# Side-chain replacements in a nanobody designed against a Rieske domain protein

The target was a Rieske domain-containing protein from Hyphomicrobiales.

Target sequence: MFTRVCKEDTVFEGEMRLVIADSHFIILAFAFGGEIKAFQGVCPHTNAPLDTADFDGEVLTCPLHNWTWDMRTGDPIHPQESRLAEYPVKIEDGVVYIDTEGVSPLFAER

Starting nanobody, numbered sequentially along the chain: EVQLVESGGGLVQPGRSLTLSCAASGSFTDSDNYGWYRQAPGKQRELVAAISGVAIEYADSVKGRFTISRDNAKNSIYLQMNSLRPEDTALYYCARILLRAPENTYWGQGTQVTVSS

Predicted complex (target, then binder):
């Protein structure tokens, strides 16, 4: 089921923001040259919310141990383990919706 | 098992304030995350405010008017609601949010807030 999270025009290219859809912590990221995507907003390593992560418009860096992800895909860059889970996004009438059904955050084994 | 009991709801006039309280059973831990949600008749439950060890988040519709806080010594979470409007009318739930397993989040039974002249 898709949950309303924000207006599309509050999400700017090159930026990200933390949102909560239902009870899921989610990073909405609009990477340069890409589109608005939704990824797990909890660090797979530290289990902390990623609201204070550094985002340069392509790469998100968790501040605690500097794990990094490509925010066009959610794939890990460093270390090359533990991707960010992706949530389906729908945009209707200028509103961003996220579907959390069947998606669970992913975590490192260490 | 965590039990959550909300209190502080009631009928108030627009522009007034209320404080909601949520008493949690058991001790808080650093990994515990709590939120206030609300559900108006015929609408989906929506987040109002969430507090975690490193983050506070508010719904856009309540920013600047509502404040979430936590008192670990009393195992309690609060929602200060100022400048209330009729559209804030809803059943307000306290939730213990499980970041690792969000589908297993614990919910209280809710406390009704009605804003009407």

Computation, not experiment, underlies every structure and every effect on binding described here.

## P102Q

Glutamine replaced P102 in the binder's CDR3 loop. The proline lay against target S23, H24 and P105, and its backbone hydrogen-bonded to S23. The variant's predicted engagement with the target faded sharply, and the starting design remained the current lead. No reliable binding geometry emerged. Proline restricts backbone rotation, so it may have held the loop in shape.

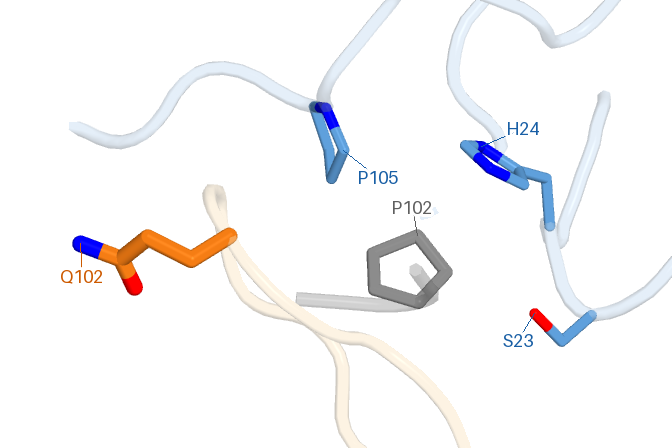
P102Q overlaid on the earlier pose, with the old side chain gray, the new one orange, and target S23, H24 and P105 blue. Dashes in these pictures mark polar contacts in a single prediction; the description keeps to bonds found in a majority of the models.

## R100Y

Tyrosine replaced CDR3 residue R100, which hydrogen-bonded to target N47 and rested against both N47 and F107. With this replacement, computed affinity fell steeply, and arginine was kept. The complex could not be modeled with confidence. A rigid ring perhaps could not reproduce arginine's flexible reach and hydrogen bonding.

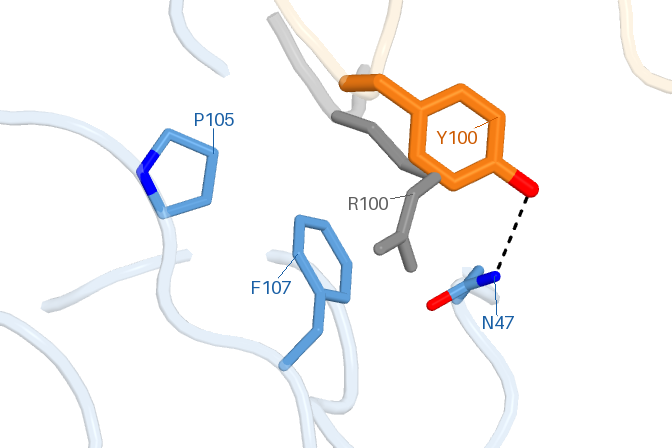
R100Y beside target N47, P105 and F107.

## P102L

Leucine replaced binder P102, the residue touching target S23, H24 and P105. The variant was predicted to bind far more loosely than the current lead and was discarded. Its new contacts were uncertain, but a nonpolar side chain alone apparently could not stand in for the proline ring.

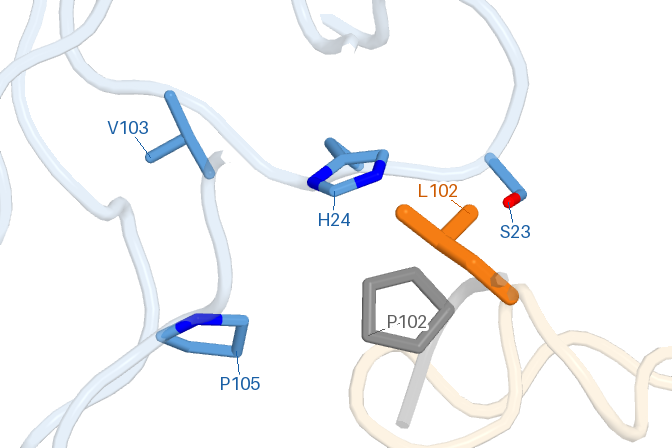
P102L overlaid on the earlier pose, near target S23, H24, V103 and P105.

## E103T

Threonine replaced E103 in CDR3, which only grazed target S23, H24 and S104. What E103T produced was much weaker predicted binding, so glutamate stayed. The variant had no dependable placement, and the faint original contacts did not explain so large a loss.

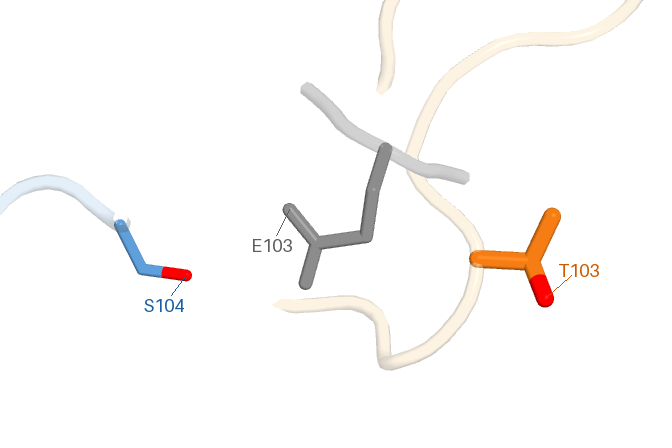
E103T overlaid on the earlier pose, near target S104.

## T105Y

Tyrosine replaced the binder's T105, a CDR3 residue that touched and hydrogen-bonded to target S23. Modeling suggested that T105Y greatly loosened binding, and the current lead stood. No trustworthy complex resulted, possibly because the ring was too large for a space that suited threonine.

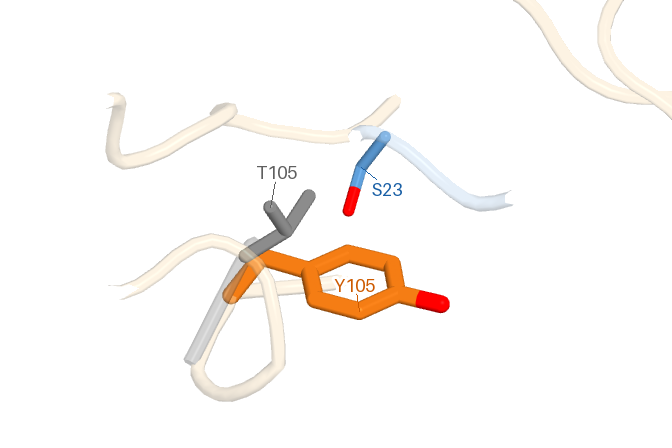
T105Y beside target S23.

## P102S

Serine, small and polar, replaced binder P102 against target S23, H24 and P105. Predicted engagement dropped far below that of the current lead, which was retained. The bound arrangement was unclear. Since serine fared like the larger glutamine and leucine, lost backbone rigidity seemed a better explanation than crowding.

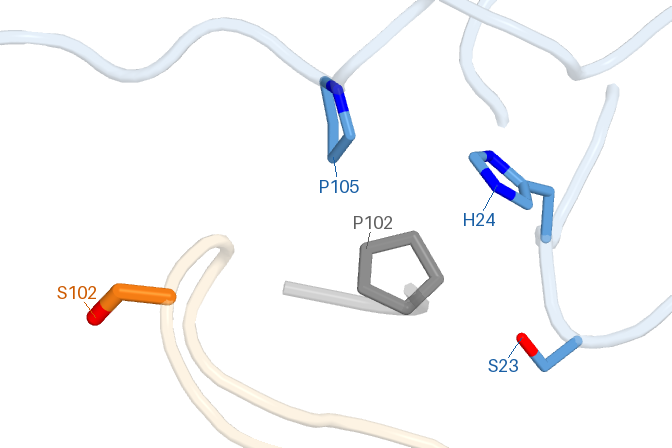
P102S overlaid on the earlier pose, near target S23, H24 and P105.

## L99W

Tryptophan replaced L99 in CDR3, which sat on a hydrophobic patch formed by target F25, V42 and P49. With tryptophan in place, expected affinity fell, and leucine was kept. New contacts could not be assigned reliably. The double ring was suitably hydrophobic but probably too bulky.

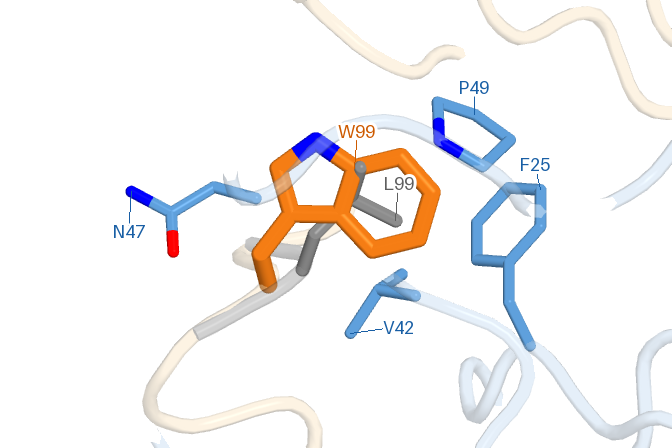
L99W among target F25, V42, N47 and P49.

## V54L

Leucine replaced V54 in CDR2, which leaned on target P49. The variant was computed to be a looser binder than the current lead and was set aside. Its position on the target was uncertain. The shorter, beta-branched valine may have fitted this spot more closely.

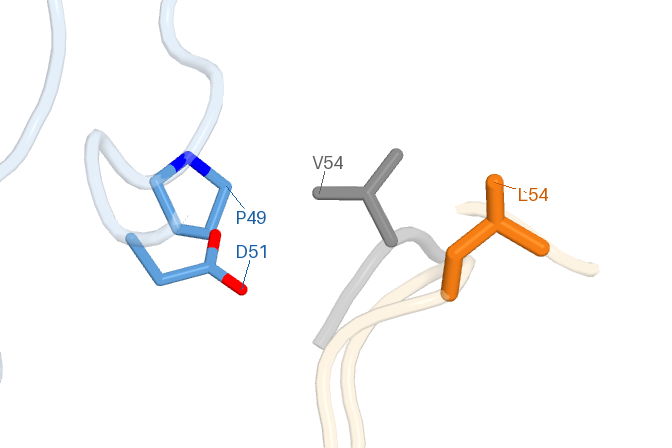
V54L overlaid on the earlier pose, near target P49 and D51.

## I97R

Arginine replaced CDR3 residue I97, which contacted target S23 and F25. The result was far weaker predicted binding, leaving the current lead unchanged. No convincing binding mode was found. A long, charged side chain was probably hard to accommodate against the nonpolar F25 ring.

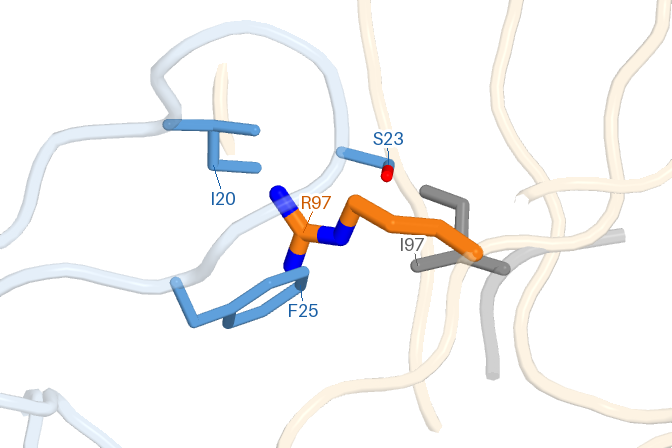
I97R overlaid on the earlier pose, near target I20, S23 and F25.

## R100E

Glutamate replaced binder R100, reversing the charge beside target N47 and F107. The calculations indicated much looser binding, and the replacement was dropped. Its contacts remained unresolved. Glutamate is shorter and lacks arginine's hydrogen-bond donors, either of which could have mattered.

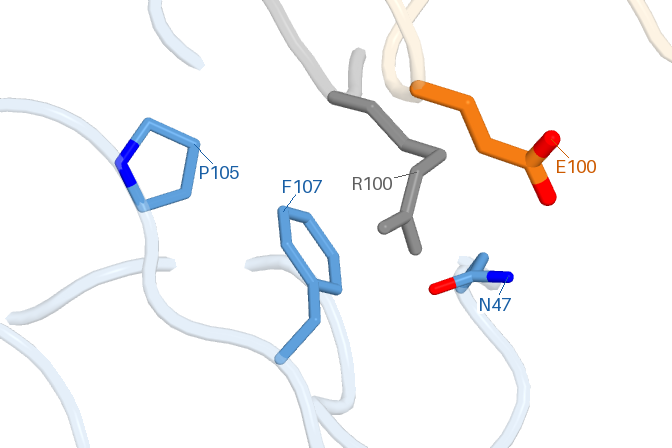
R100E overlaid on the earlier pose, near target N47, P105 and F107.

## A55K

Lysine replaced A55 in CDR2, which scarcely reached target D51. The variant's predicted engagement intensified, and it became the current lead. K55 lay against target L18 and D51. Its longer chain plausibly added contact surface in this design while bringing a positive charge near an acidic residue.

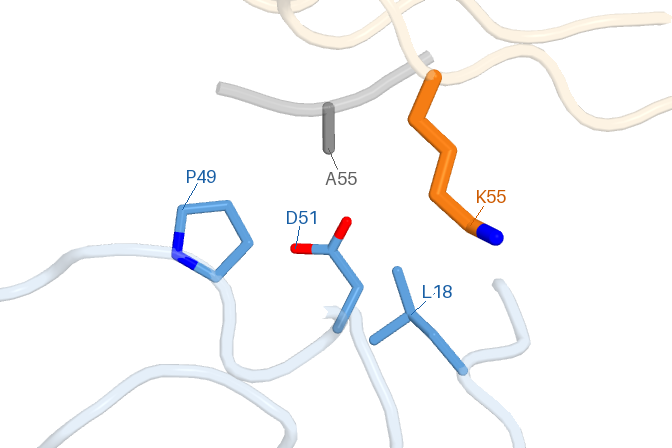
A55K beside target L18, P49 and D51.

## S52Y

Tyrosine replaced S52 in CDR2, which touched target F25. With S52Y in the binder, computed affinity rose, and the replacement joined A55K in the current lead. Y52 spanned target L18, F25 and P49. The broad ring probably covered hydrophobic surface that serine was too small to reach.

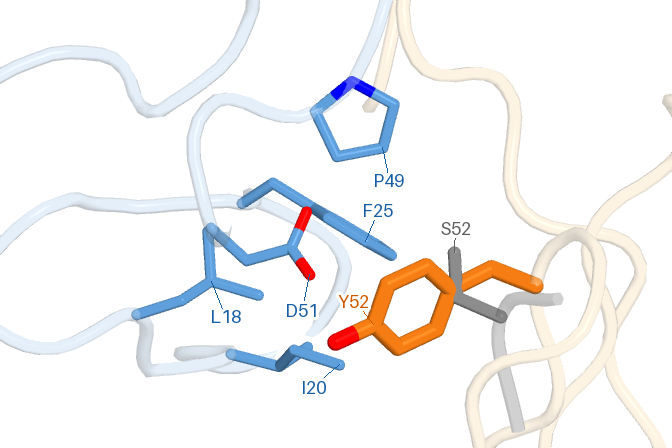
S52Y among target L18, I20, F25, P49 and D51.

## R100V and T105N

Two CDR3 residues changed together. Valine replaced R100, the partner of target N47 and F107, and asparagine replaced T105, which rested on target S23. The variant was predicted to bind far more loosely than the current lead, and neither replacement was kept. It could not be placed reliably, and the loss could not be assigned to either change alone.

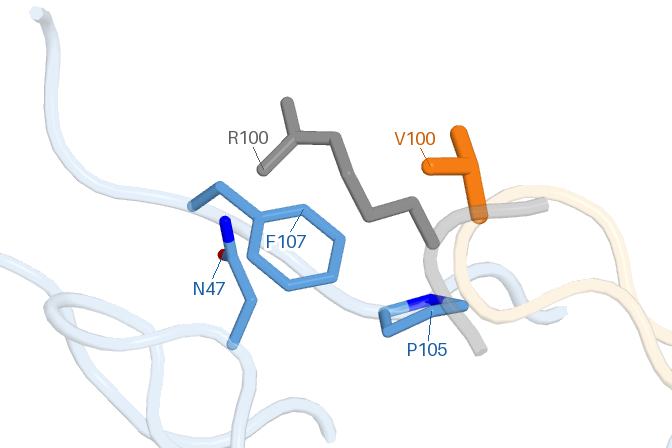
R100V overlaid on the earlier pose, near target N47, P105 and F107.

## Y52R

Arginine replaced binder Y52, which covered target L18, F25 and P49. What Y52R produced was much weaker computed binding, so tyrosine stayed. No well-defined complex emerged. Size alone was apparently insufficient, and a flexible, charged chain probably suited this nonpolar surface poorly.

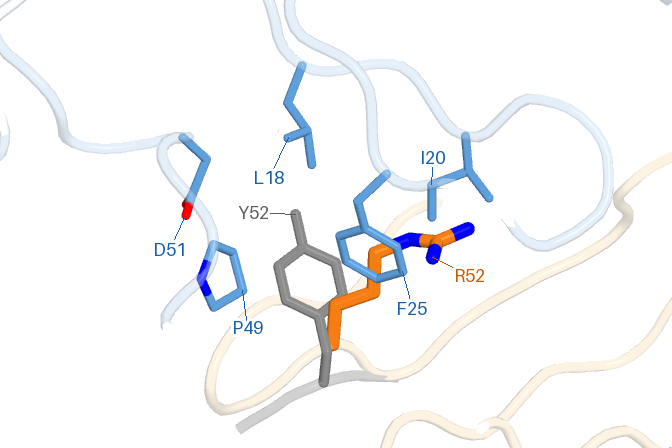
Y52R overlaid on the earlier pose, near target L18, I20, F25, P49 and D51.

## Y52L and P102L

Leucines replaced both binder Y52, over target L18, F25 and P49, and binder P102, against target S23, H24 and P105. Modeling suggested that the pair greatly loosened binding, and both were discarded. The new contacts were undetermined. P102L had already been severely unfavorable alone, so this variant revealed little about leucine at position 52.

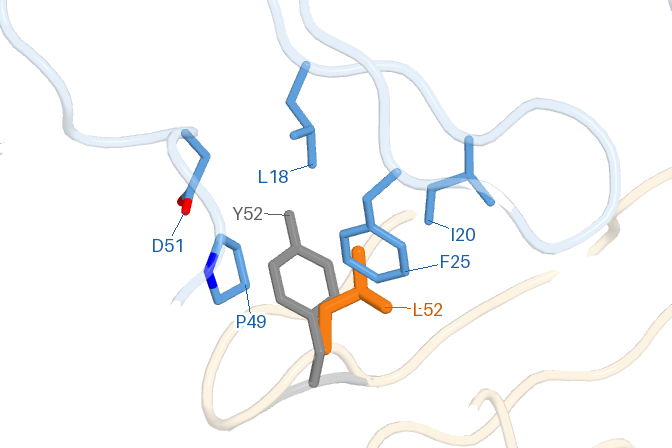
Y52L overlaid on the earlier pose, near target L18, I20, F25, P49 and D51.

## R100Q

Glutamine replaced binder R100, which hydrogen-bonded to target N47 and lay along F107. Predicted engagement faded drastically, and arginine was retained. The geometry was again uncertain. Glutamine can donate hydrogen bonds, so arginine's advantage probably also involved its length, its charge or its flat guanidinium group.

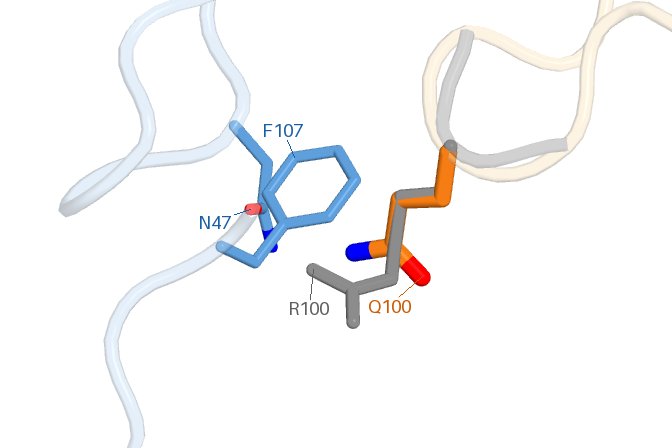
R100Q beside target N47 and F107.

## L99I

Isoleucine replaced binder L99 on the patch of target F25, V42 and P49. With this replacement, predicted affinity held about level, and the current lead kept leucine. I99 touched the same three residues. Taken with L99W, this suggested that the patch tolerated different branching more readily than extra bulk.

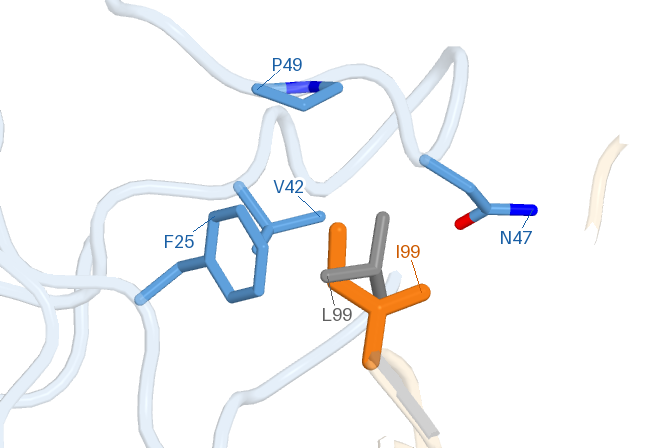
L99I among target F25, V42, N47 and P49.

## N33V and L98N

Valine replaced N33 in CDR1, and asparagine replaced L98 in CDR3. Neither original residue touched the target consistently. The variant was predicted to bind more tightly than the current lead and took its place, carrying both replacements forward.

V33 now met target F25, while N98 made no lasting contact. Elsewhere, binder E57 gained contact with target I20, and binder Y52 lost contact with target L18. Added nonpolar packing around F25 was a plausible cause of the gain, but neither replacement was examined alone.

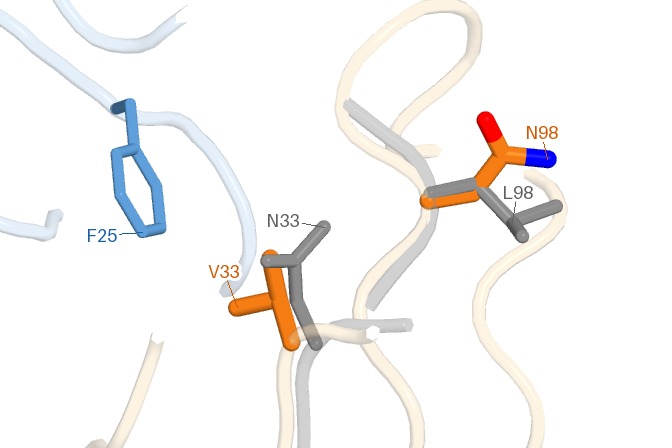
N33V and L98N, shown with target F25.

## K55A

Alanine replaced binder K55, which by this stage formed a salt bridge with target D51. The result was essentially unaltered predicted binding, and the current lead kept lysine. A55 only brushed D51. The salt bridge apparently added little here, although lysine had helped earlier. The intervening replacements may have made this position less important.

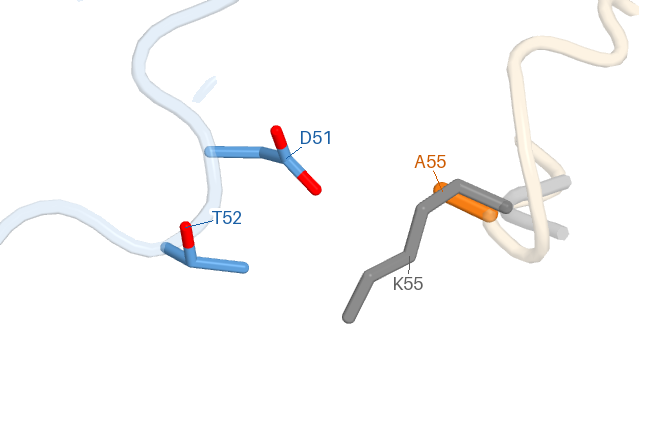
K55A beside target D51 and T52.

## The design with N33V, S52Y, A55K and L98N

The best design overall carried these four replacements. It was predicted to bind far better than the starting nanobody, and its interface was modeled with confidence.

Final sequence: EVQLVESGGGLVQPGRSLTLSCAASGSFTDSDVYGWYRQAPGKQRELVAAIYGVKIEYADSVKGRFTISRDNAKNSIYLQMNSLRPEDTALYYCARINLRAPENTYWGQGTQVTVSS

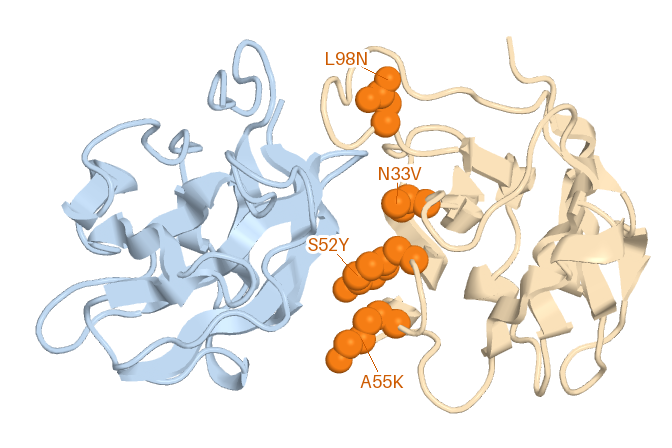
The whole final complex, with the target pale blue, the binder pale orange and side chains that differ from the start as orange spheres.

## What this target wants from a binder

The predictions favored close nonpolar coverage of target F25 and P49. On the binder, that meant tyrosine at 52, valine at 54, isoleucine at 97, and leucine or isoleucine at 99. Valine at 33 joined this cluster, though it was favored only as part of a pair with N98. Lysine at 55 complemented target D51 but appeared dispensable in the final design.

The predictions also favored preserving the CDR3 residues R100, against target N47 and F107, and P102 and T105, around target S23. Binder E103 was preferred to threonine despite making little contact. In the framework, Y37 hydrogen-bonded to the backbone of target D22, R45 formed a salt bridge with D22, and L47 rested on target I20, but none of these was varied.

The changes to avoid, according to the predictions, were arginine on the hydrophobic patch at binder positions 52 or 97, extra bulk at 54, 99 or 105, and loss of R100 or P102.